User: How can an antibody grip a site where acidic and basic side chains crowd together, with little hydrophobic surface between them? My target is the protein with UniProt accession B0R6T4.

Target sequence: MARFGVDEAGKGPVLGSMFAAAVAGDPAAVPDGVADSKRLSADRRAELDDRVRASMRVGVAEVPVDRIDDPETDMNTLTVAAQADALGRVVADGMAGYVDAGDVNEQRFGRRVANRVAADVAVTAEHGADDEYDLVAAASIVAKVARDAHVDALAAAFDADIGSGYPSDSTTREFLAAYVREHGELPECARASWQTSRDALGAAEQSALDEF

Starting Fv: VH: EVQLVESGGGLVKPGGSLRLSCAASGFTFSDAWMSWVRQAPGKGLEWVGRIKSKYDGETTDYAAPVQGRFTISRDDSKNTLYLQMNSLKTEDTAVYYCTTEYYDDSGYFDYWGQGTLVTVSS VL: DVQMTQSPSSLSASVGDRVTITCRASQGISSALSWYQQRPGKAPNLLIYDASSLESGVPSRFSGSGSGTDFTLTISTLQPEDFATYYCQQANSFPLTFGQGTKVEIK

Predicted starting complex, target first:
Amino acid sequence: MARFGVDEAGKGPVLGSMFAAAVAGDPAAVPDGVADSKRLSADRRAELDDRVRASMRVGVAEVPVDRIDDPETDMNTLTVAAQADALGRVVADGMAGYVDAGDVNEQRFGRRVANRVAADVAVTAEHGADDEYDLVAAASIVAKVARDAHVDALAAAFDADIGSGYPSDSTTREFLAAYVREHGELPECARASWQTSRDALGAAEQSALDEF
Amino acid sequence: EVQLVESGGGLVKPGGSLRLSCAASGFTFSDAWMSWVRQAPGKGLEWVGRIKSKYDGETTDYAAPVQGRFTISRDDSKNTLYLQMNSLKTEDTAVYYCTTEYYDDSGYFDYWGQGTLVTVSS
Amino acid sequence: DVQMTQSPSSLSASVGDRVTITCRASQGISSALSWYQQRPGKAPNLLIYDASSLESGVPSRFSGSGSGTDFTLTISTLQPEDFATYYCQQANSFPLTFGQGTKVEIK
Repeated sequence: MARFGVDEAGKGPVLGSMFAAAVAGDPAAVPDGVADSKRLSADRRAELDDRVRASMRVGVAEVPVDRIDDPETDMNTLTVAAQADALGRVVADGMAGYVDAGDVNEQRFGRRVANRVAADVAVTAEHGADDEYDLVAAASIVAKVARDAHVDALAAAFDADIGSGYPSDSTTREFLAAYVREHGELPECARASWQTSRDALGAAEQSALDEF
Repeated sequence: EVQLVESGGGLVKPGGSLRLSCAASGFTFSDAWMSWVRQAPGKGLEWVGRIKSKYDGETTDYAAPVQGRFTISRDDSKNTLYLQMNSLKTEDTAVYYCTTEYYDDSGYFDYWGQGTLVTVSS
Repeated sequence: DVQMTQSPSSLSASVGDRVTITCRASQGISSALSWYQQRPGKAPNLLIYDASSLESGVPSRFSGSGSGTDFTLTISTLQPEDFATYYCQQANSFPLTFGQGTKVEIK
């Protein structure tokens, strides 16, 4: 019986979009090796993504920076919307599956996702679902590959090494600092509402004052 | 299963300081908006303050009676919420609960710890 | 600040009674209201959010209604475990504020 799994990638980065992915089909058709998605190399993720797309239905939804920075929204609501969008592309009435819970209360998260999907689906949300269910692990891989491609496109557009886009990545912080120093503003790909972005702006302002 | 466990309460003199901790488990702590709510003995509930997730800027909001004296912080690596209380007054005597918000900017508190008693007395 | 006033402050009732508690906000709060139950010596627990939505696991004998400034919590058939103090709370603006509480006691 066809089932589904949903996950997202890119909730924490300071650069670029968040992505949600849904994978639907027979759980027995999920490629071997998806279960350890967090420890896969980028090349291995890309190989598994190709196989998942070849054997299963896949939906992807992107949440761009301008939506993430909108003060009328928040990341938990955006995560619900993105998961529901991705899921809606691949499901039909009567399907059931698992989603990775993006909020404290699993049941409420699952209801919020289900309520935004037009099809009549049974959604079970669990924390760490990508560690427990192969369809959710497959969705995690698809979302991460979409995020990786997005970061590569940003790097090409800025003709720069931007790192992973995560605040903990020194390359990402160095890119932000250099860009703000040169242009006096954040790059379009930076999430302005993130503390890392505010720190980069503040540091550039302080350095300018210190020079005079 | 979601669990919130407060600790650090005790007896302190007016003008003193105390730090409360709330250990969280059973959910992704870094996603959560967290609050402190207090209840003076025999009295009602009073919201103390809130800290947002890192994804929403990790900013804080405080009720007027504690503004400037209390500081809410979090350590996502330890799944722990903190309340630093300075310049304590007798009216700060209460059971202090840590709580989670229902979803996003809801302002509804779905999970509560058992509470820890702070007594401010000479 | 939005002030929340509950009525009554206490009431006595018997098992099986219909109990109604009201909550009035000092200014419009749309539907941004929650209800909590606190049993003696225990932490509060959420009953109702968004004025009328039952929290998961809450018995259907509890219901909430209202919008704007006037809200009601109803217990259709009071049970022994329902003897507790009930609080309303608004989430429309900061600071977040609670009503003073309504104690429901056994008659």

Model: It has to reach complementary charges while limiting repulsion from their neighbours. Every structure and binding outcome here is a computational prediction, not a measurement. Antibody residues and edits are marked HC or LC, for heavy or light chain, and numbered sequentially along each chain. Unmarked residues are the target's.

User: Predict the consequence of HC F27I+Y55W for target engagement.

Model: These positions lie in CDR-H1 and CDR-H2, and their contacts are unknown because the starting antibody cannot be placed reliably. Probably no change in engagement. The mutant's placement is just as uncertain, so the starting design remains the template, the design that receives the next edits.

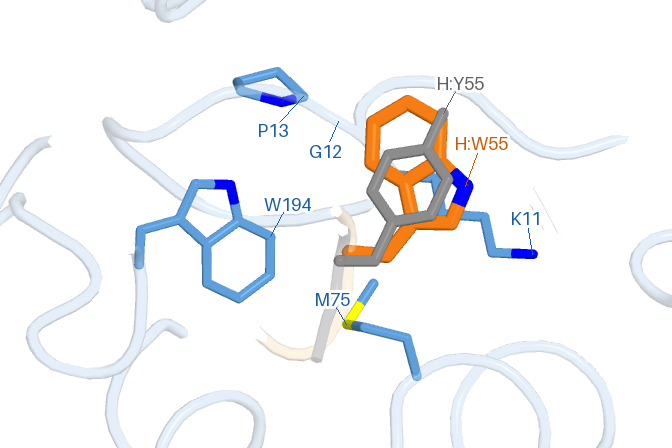
HC Y55W, with the old side chain gray, the new one orange, and target Lys11, Met75 and Trp194 among the residues in blue. Throughout, dashed lines are the polar contacts of just the one model drawn; only those that persist from model to model count as bonds in the text.

User: Is the binder improved by HC S106G?

Model: HC Ser106, in CDR-H3, has no assignable partner either. It appears not; predicted binding stays equally poor. There is still no trustworthy pose to interpret, and the edit is dropped.

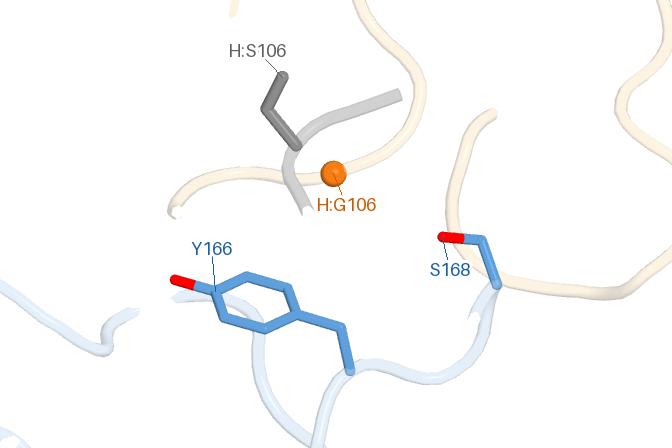
HC S106G, with target Tyr166 and Ser168.

User: Say whether HC Y108P hurts or helps binding.

Model: HC Tyr108 is also in CDR-H3, with unknown contacts. The edit is predicted to help greatly, and this mutant becomes the template. The antibody now has a defined pose, although HC Pro108 only grazes target Arg108. Proline restricts the backbone, so in this sequence it may work by shaping the loop.

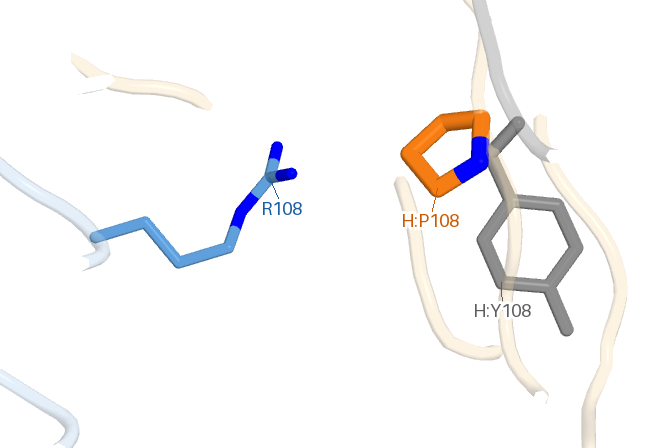
HC Y108P beside target Arg108.

User: What does HC G107Y+P108Y do to engagement?

Model: HC Gly107 has no stable contact, and HC Pro108 brushes Arg108. Predicted engagement is probably weaker, so the template stands. Neither tyrosine adds a contact, while HC Asp31 loses its backbone hydrogen bond to Asn76, and HC Tyr103 loses its packing on Asn76 and hydrogen bond to Asp103. The loop may have shifted.

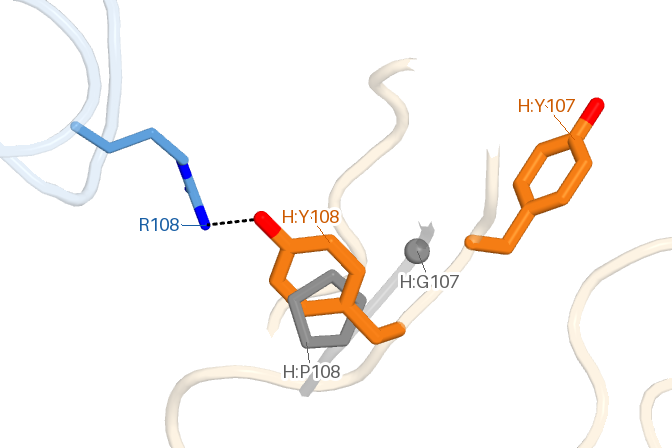
HC G107Y+P108Y, with target Arg108.

User: Does HC F27M+Y102M+Y103K improve the binder?

Model: HC Phe27 rests on Val104. In CDR-H3, both tyrosines hydrogen-bond to Asp103 and Arg112, with HC Tyr102 lying against Arg108 and Arg112, and HC Tyr103 against Asp74, Asn76, Thr77 and Asp103. It appears not; modelled binding worsens, and the template stays.

The methionines keep the packing on Val104 and Arg108, but HC Lys103 only skims Asp74 and Thr77. Losing the tyrosines' hydrogen bonds is a plausible cost, though no edit is isolated.

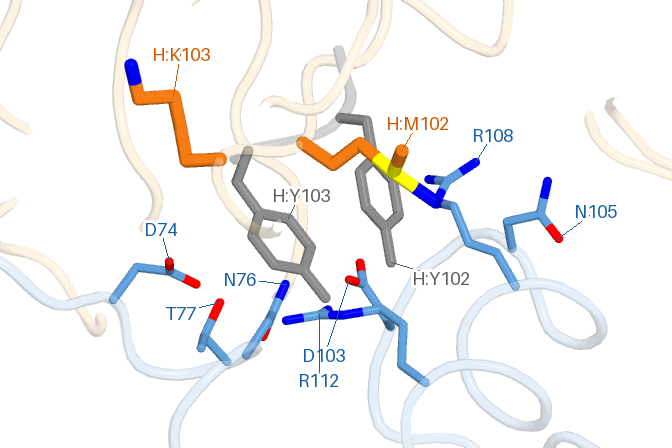
HC Y102M+Y103K, with target Asp74, Asp103, Arg108 and Arg112.

User: Does HC D105E+S106G+G107Y hurt or help?

Model: None of these CDR-H3 residues holds a lasting target contact. The combination helps predicted binding and becomes the template. HC Glu105 forms a salt bridge with Arg112, perhaps because glutamate reaches one methylene farther than aspartate. The other two still have no steady partner, but could affect the loop's shape.

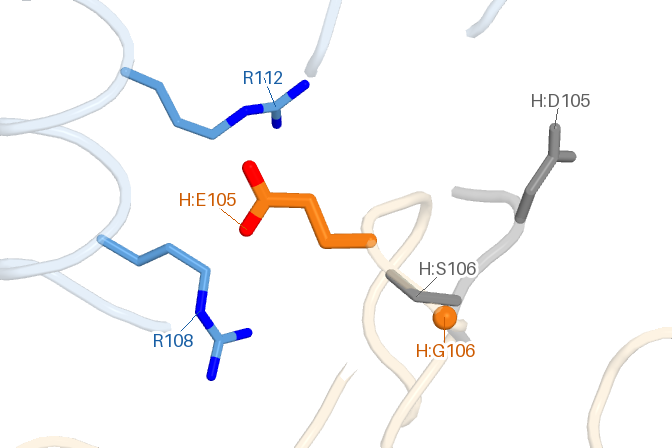
HC D105E+S106G, with target Arg108 and Arg112.

User: Predict the effect of HC T28R+Y102W.

Model: HC Thr28, in CDR-H1, lightly touches His127. HC Tyr102 hydrogen-bonds to Asp103 and packs against it and Arg108. Expect much weaker engagement; neither edit is kept.

HC Arg28 pairs with Glu8 and Asp100, though near the positive Lys11. HC Trp102 packs without the hydrogen bond, and HC Tyr103 loses its bond to Arg112. The larger ring may disturb this polar network, but the edits' effects cannot be separated here.

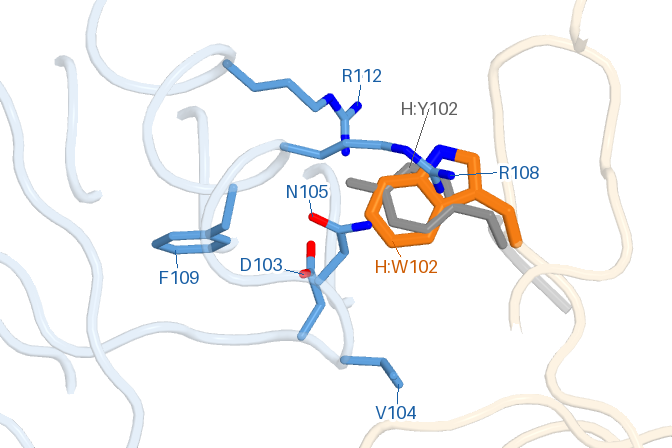
HC Y102W, with target Asp103, Asn105 and Arg108.

User: Is the binder improved by HC T28R+Y102W+Y103R?

Model: The first two positions start as before. HC Tyr103 nestles among Asp74, Asn76, Thr77, Asp103 and Arg112, hydrogen-bonding to the last two. It appears not; computed binding worsens greatly, leaving the template unchanged.

HC Arg28 sits near Lys11 with no salt bridge, HC Trp102 only packs, and HC Arg103 merely leans on Asp74. The bridges from HC Glu105 to Arg112 and HC Asp110 to Arg108 also vanish. The likely cost is lost polar pairing with nothing to replace it.

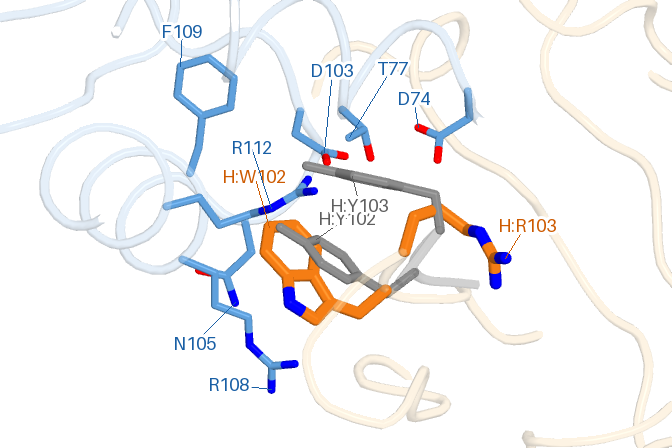
HC Y102W+Y103R, with target Asp74, Asp103, Arg108 and Arg112.

User: Say whether HC Y103R alone hurts or helps.

Model: It replaces that same tyrosine, bonded to Asp103 and Arg112. It is predicted to hurt badly and is not kept. HC Arg103 packs against Asp74 and makes a backbone hydrogen bond to Thr77, but finds no salt bridge. HC Tyr102 loses its bond to Asp103, and HC Glu105 its bridge to Arg112. An unpaired arginine seems a poor substitute for the ring.

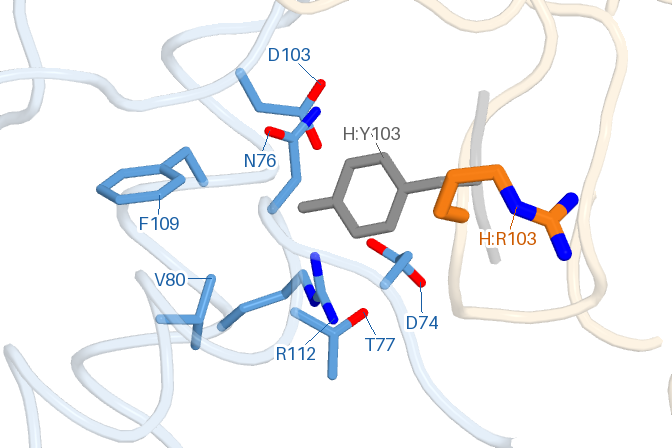
HC Y103R, with target Asp74, Thr77, Asp103 and Arg112.

User: What follows from HC E105D+G106S?

Model: HC Glu105 pairs with Arg112, while HC Gly106 has no regular partner. Weaker engagement is predicted, so the template holds. Neither restored residue keeps a target contact. That fits aspartate being too short, although glycine's flexibility may matter too.

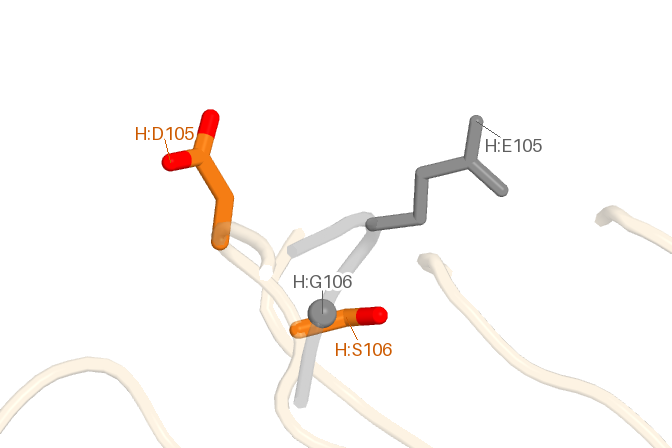
HC E105D+G106S, with no target residue near enough to draw.

User: Is HC T28R+Y103R with LC S34A an improvement?

Model: HC Thr28 grazes His127, HC Tyr103 bonds to Asp103 and Arg112, and LC Ser34, in CDR-L1, has no persistent contact. It appears not; predicted binding hardly changes, and the template stays.

HC Arg28 bridges to Glu8 and Asp100 and hydrogen-bonds to the backbone of Ala101. HC Arg103 bridges to Asp74 and Asp103, while LC Ala34 adds no contact. These charge pairs may offset the bonds lost with the tyrosine and at HC Tyr102 and HC Glu105.

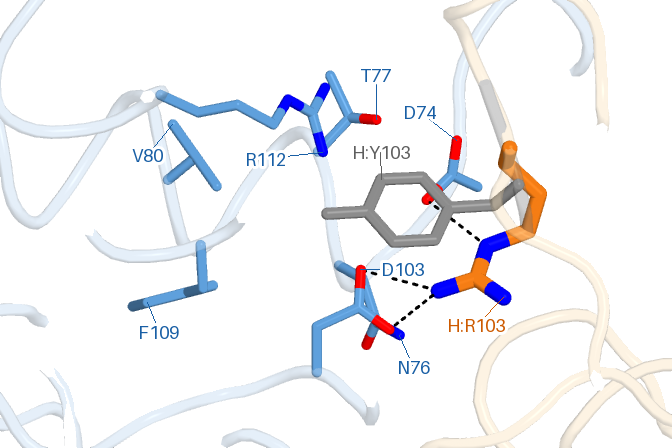
HC Y103R, with target Asp74, Asn76 and Asp103.

User: Does HC T28R+Y103R+P108Y hurt or help?

Model: The first two positions start with those same contacts, and HC Pro108 skims Arg108. It helps in the prediction, and this mutant becomes the template.

HC Arg28 pairs with Glu8 and Asp100. HC Arg103 bridges to Asp74, packs against Thr73 and hydrogen-bonds to the backbone of Glu72. HC Tyr111 gains a hydrogen bond to Asn105, though HC Tyr102 and HC Glu105 again lose their polar contacts. HC Tyr108 has no steady partner, so it may favor a loop shape suited to the arginines, an advantage unavailable to earlier designs with this tyrosine.

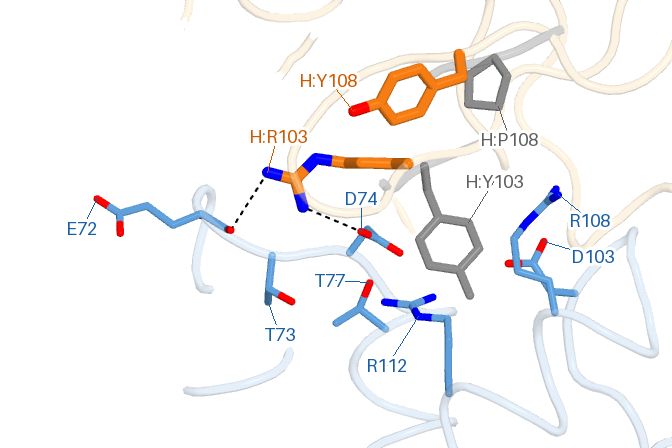
HC Y103R+P108Y, with target Glu72, Thr73, Asp74 and Arg108.

User: Predict the consequence of LC S34A alone.

Model: LC Ser34 makes no lasting contact with the target. Probably no change in predicted engagement, and the edit is dropped. Alanine makes none either. This points to HC P108Y as what separates the previous two mutants.

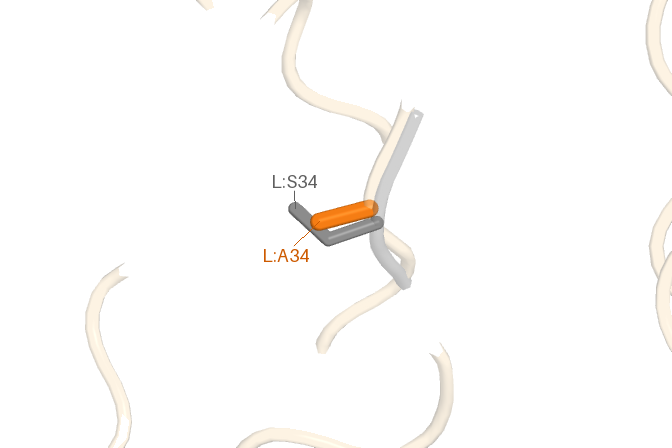
LC S34A, with no target residue close enough to show.

User: Is the binder improved by HC Y102W with LC S34A?

Model: HC Tyr102 now only rests against Arg108, and LC Ser34 still lacks a partner. It appears not; modelled binding is about the same, and neither edit is kept. HC Trp102 preserves the packing, while a few contacts shift elsewhere, including loss of the bridge from HC Arg28 to Glu8. Tryptophan may be tolerated because this position no longer has a hydrogen bond to lose.

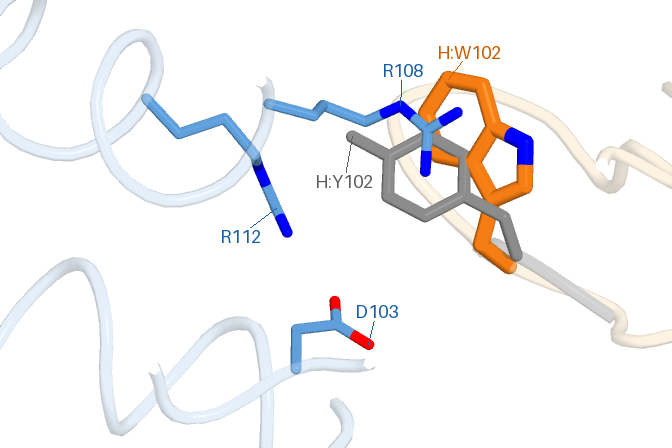
HC Y102W, with target Asp103, Arg108 and Arg112.

User: Which design is best overall?

Model: The template carrying HC T28R+Y103R+D105E+S106G+G107Y, with HC Tyr108 restored. It is predicted to bind far better than the start, with a confidently modelled interface.

Final Fv: VH: EVQLVESGGGLVKPGGSLRLSCAASGFRFSDAWMSWVRQAPGKGLEWVGRIKSKYDGETTDYAAPVQGRFTISRDDSKNTLYLQMNSLKTEDTAVYYCTTEYRDEGYYFDYWGQGTLVTVSS VL: DVQMTQSPSSLSASVGDRVTITCRASQGISSALSWYQQRPGKAPNLLIYDASSLESGVPSRFSGSGSGTDFTLTISTLQPEDFATYYCQQANSFPLTFGQGTKVEIK

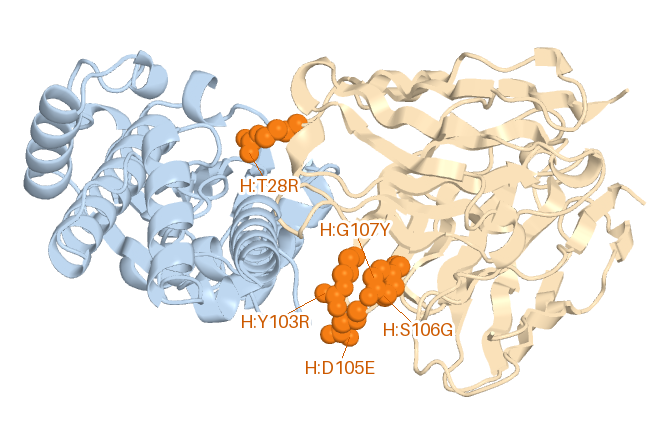
The final complex, with the target pale blue, the binder pale orange, and side chains that differ from the start as orange spheres.

User: What does this target want from a binder?

Model: The predictions favor matched charges. Arginines at HC 28 and HC 103 meet Glu8, Asp100 and Asp74. Acidic side chains meet the basic ones: HC Asp31 at Lys11, HC Asp104 at Arg112, and HC Asp110 and LC Glu55 at Arg108. Aromatics supply packing, with HC Phe27 and HC Tyr111 on Val104, HC Tyr55 on Met75 and Trp194, and a ring at HC 102 on Arg108.

They also favor keeping combinations intact: the two arginines with HC Tyr108, and HC Glu105 with HC Gly106, although that glutamate's salt bridge is absent from the final model. They disfavor introducing HC Arg103 alone, or giving up tyrosine hydrogen bonds at HC 102 and HC 103 without enough new polar contacts in return.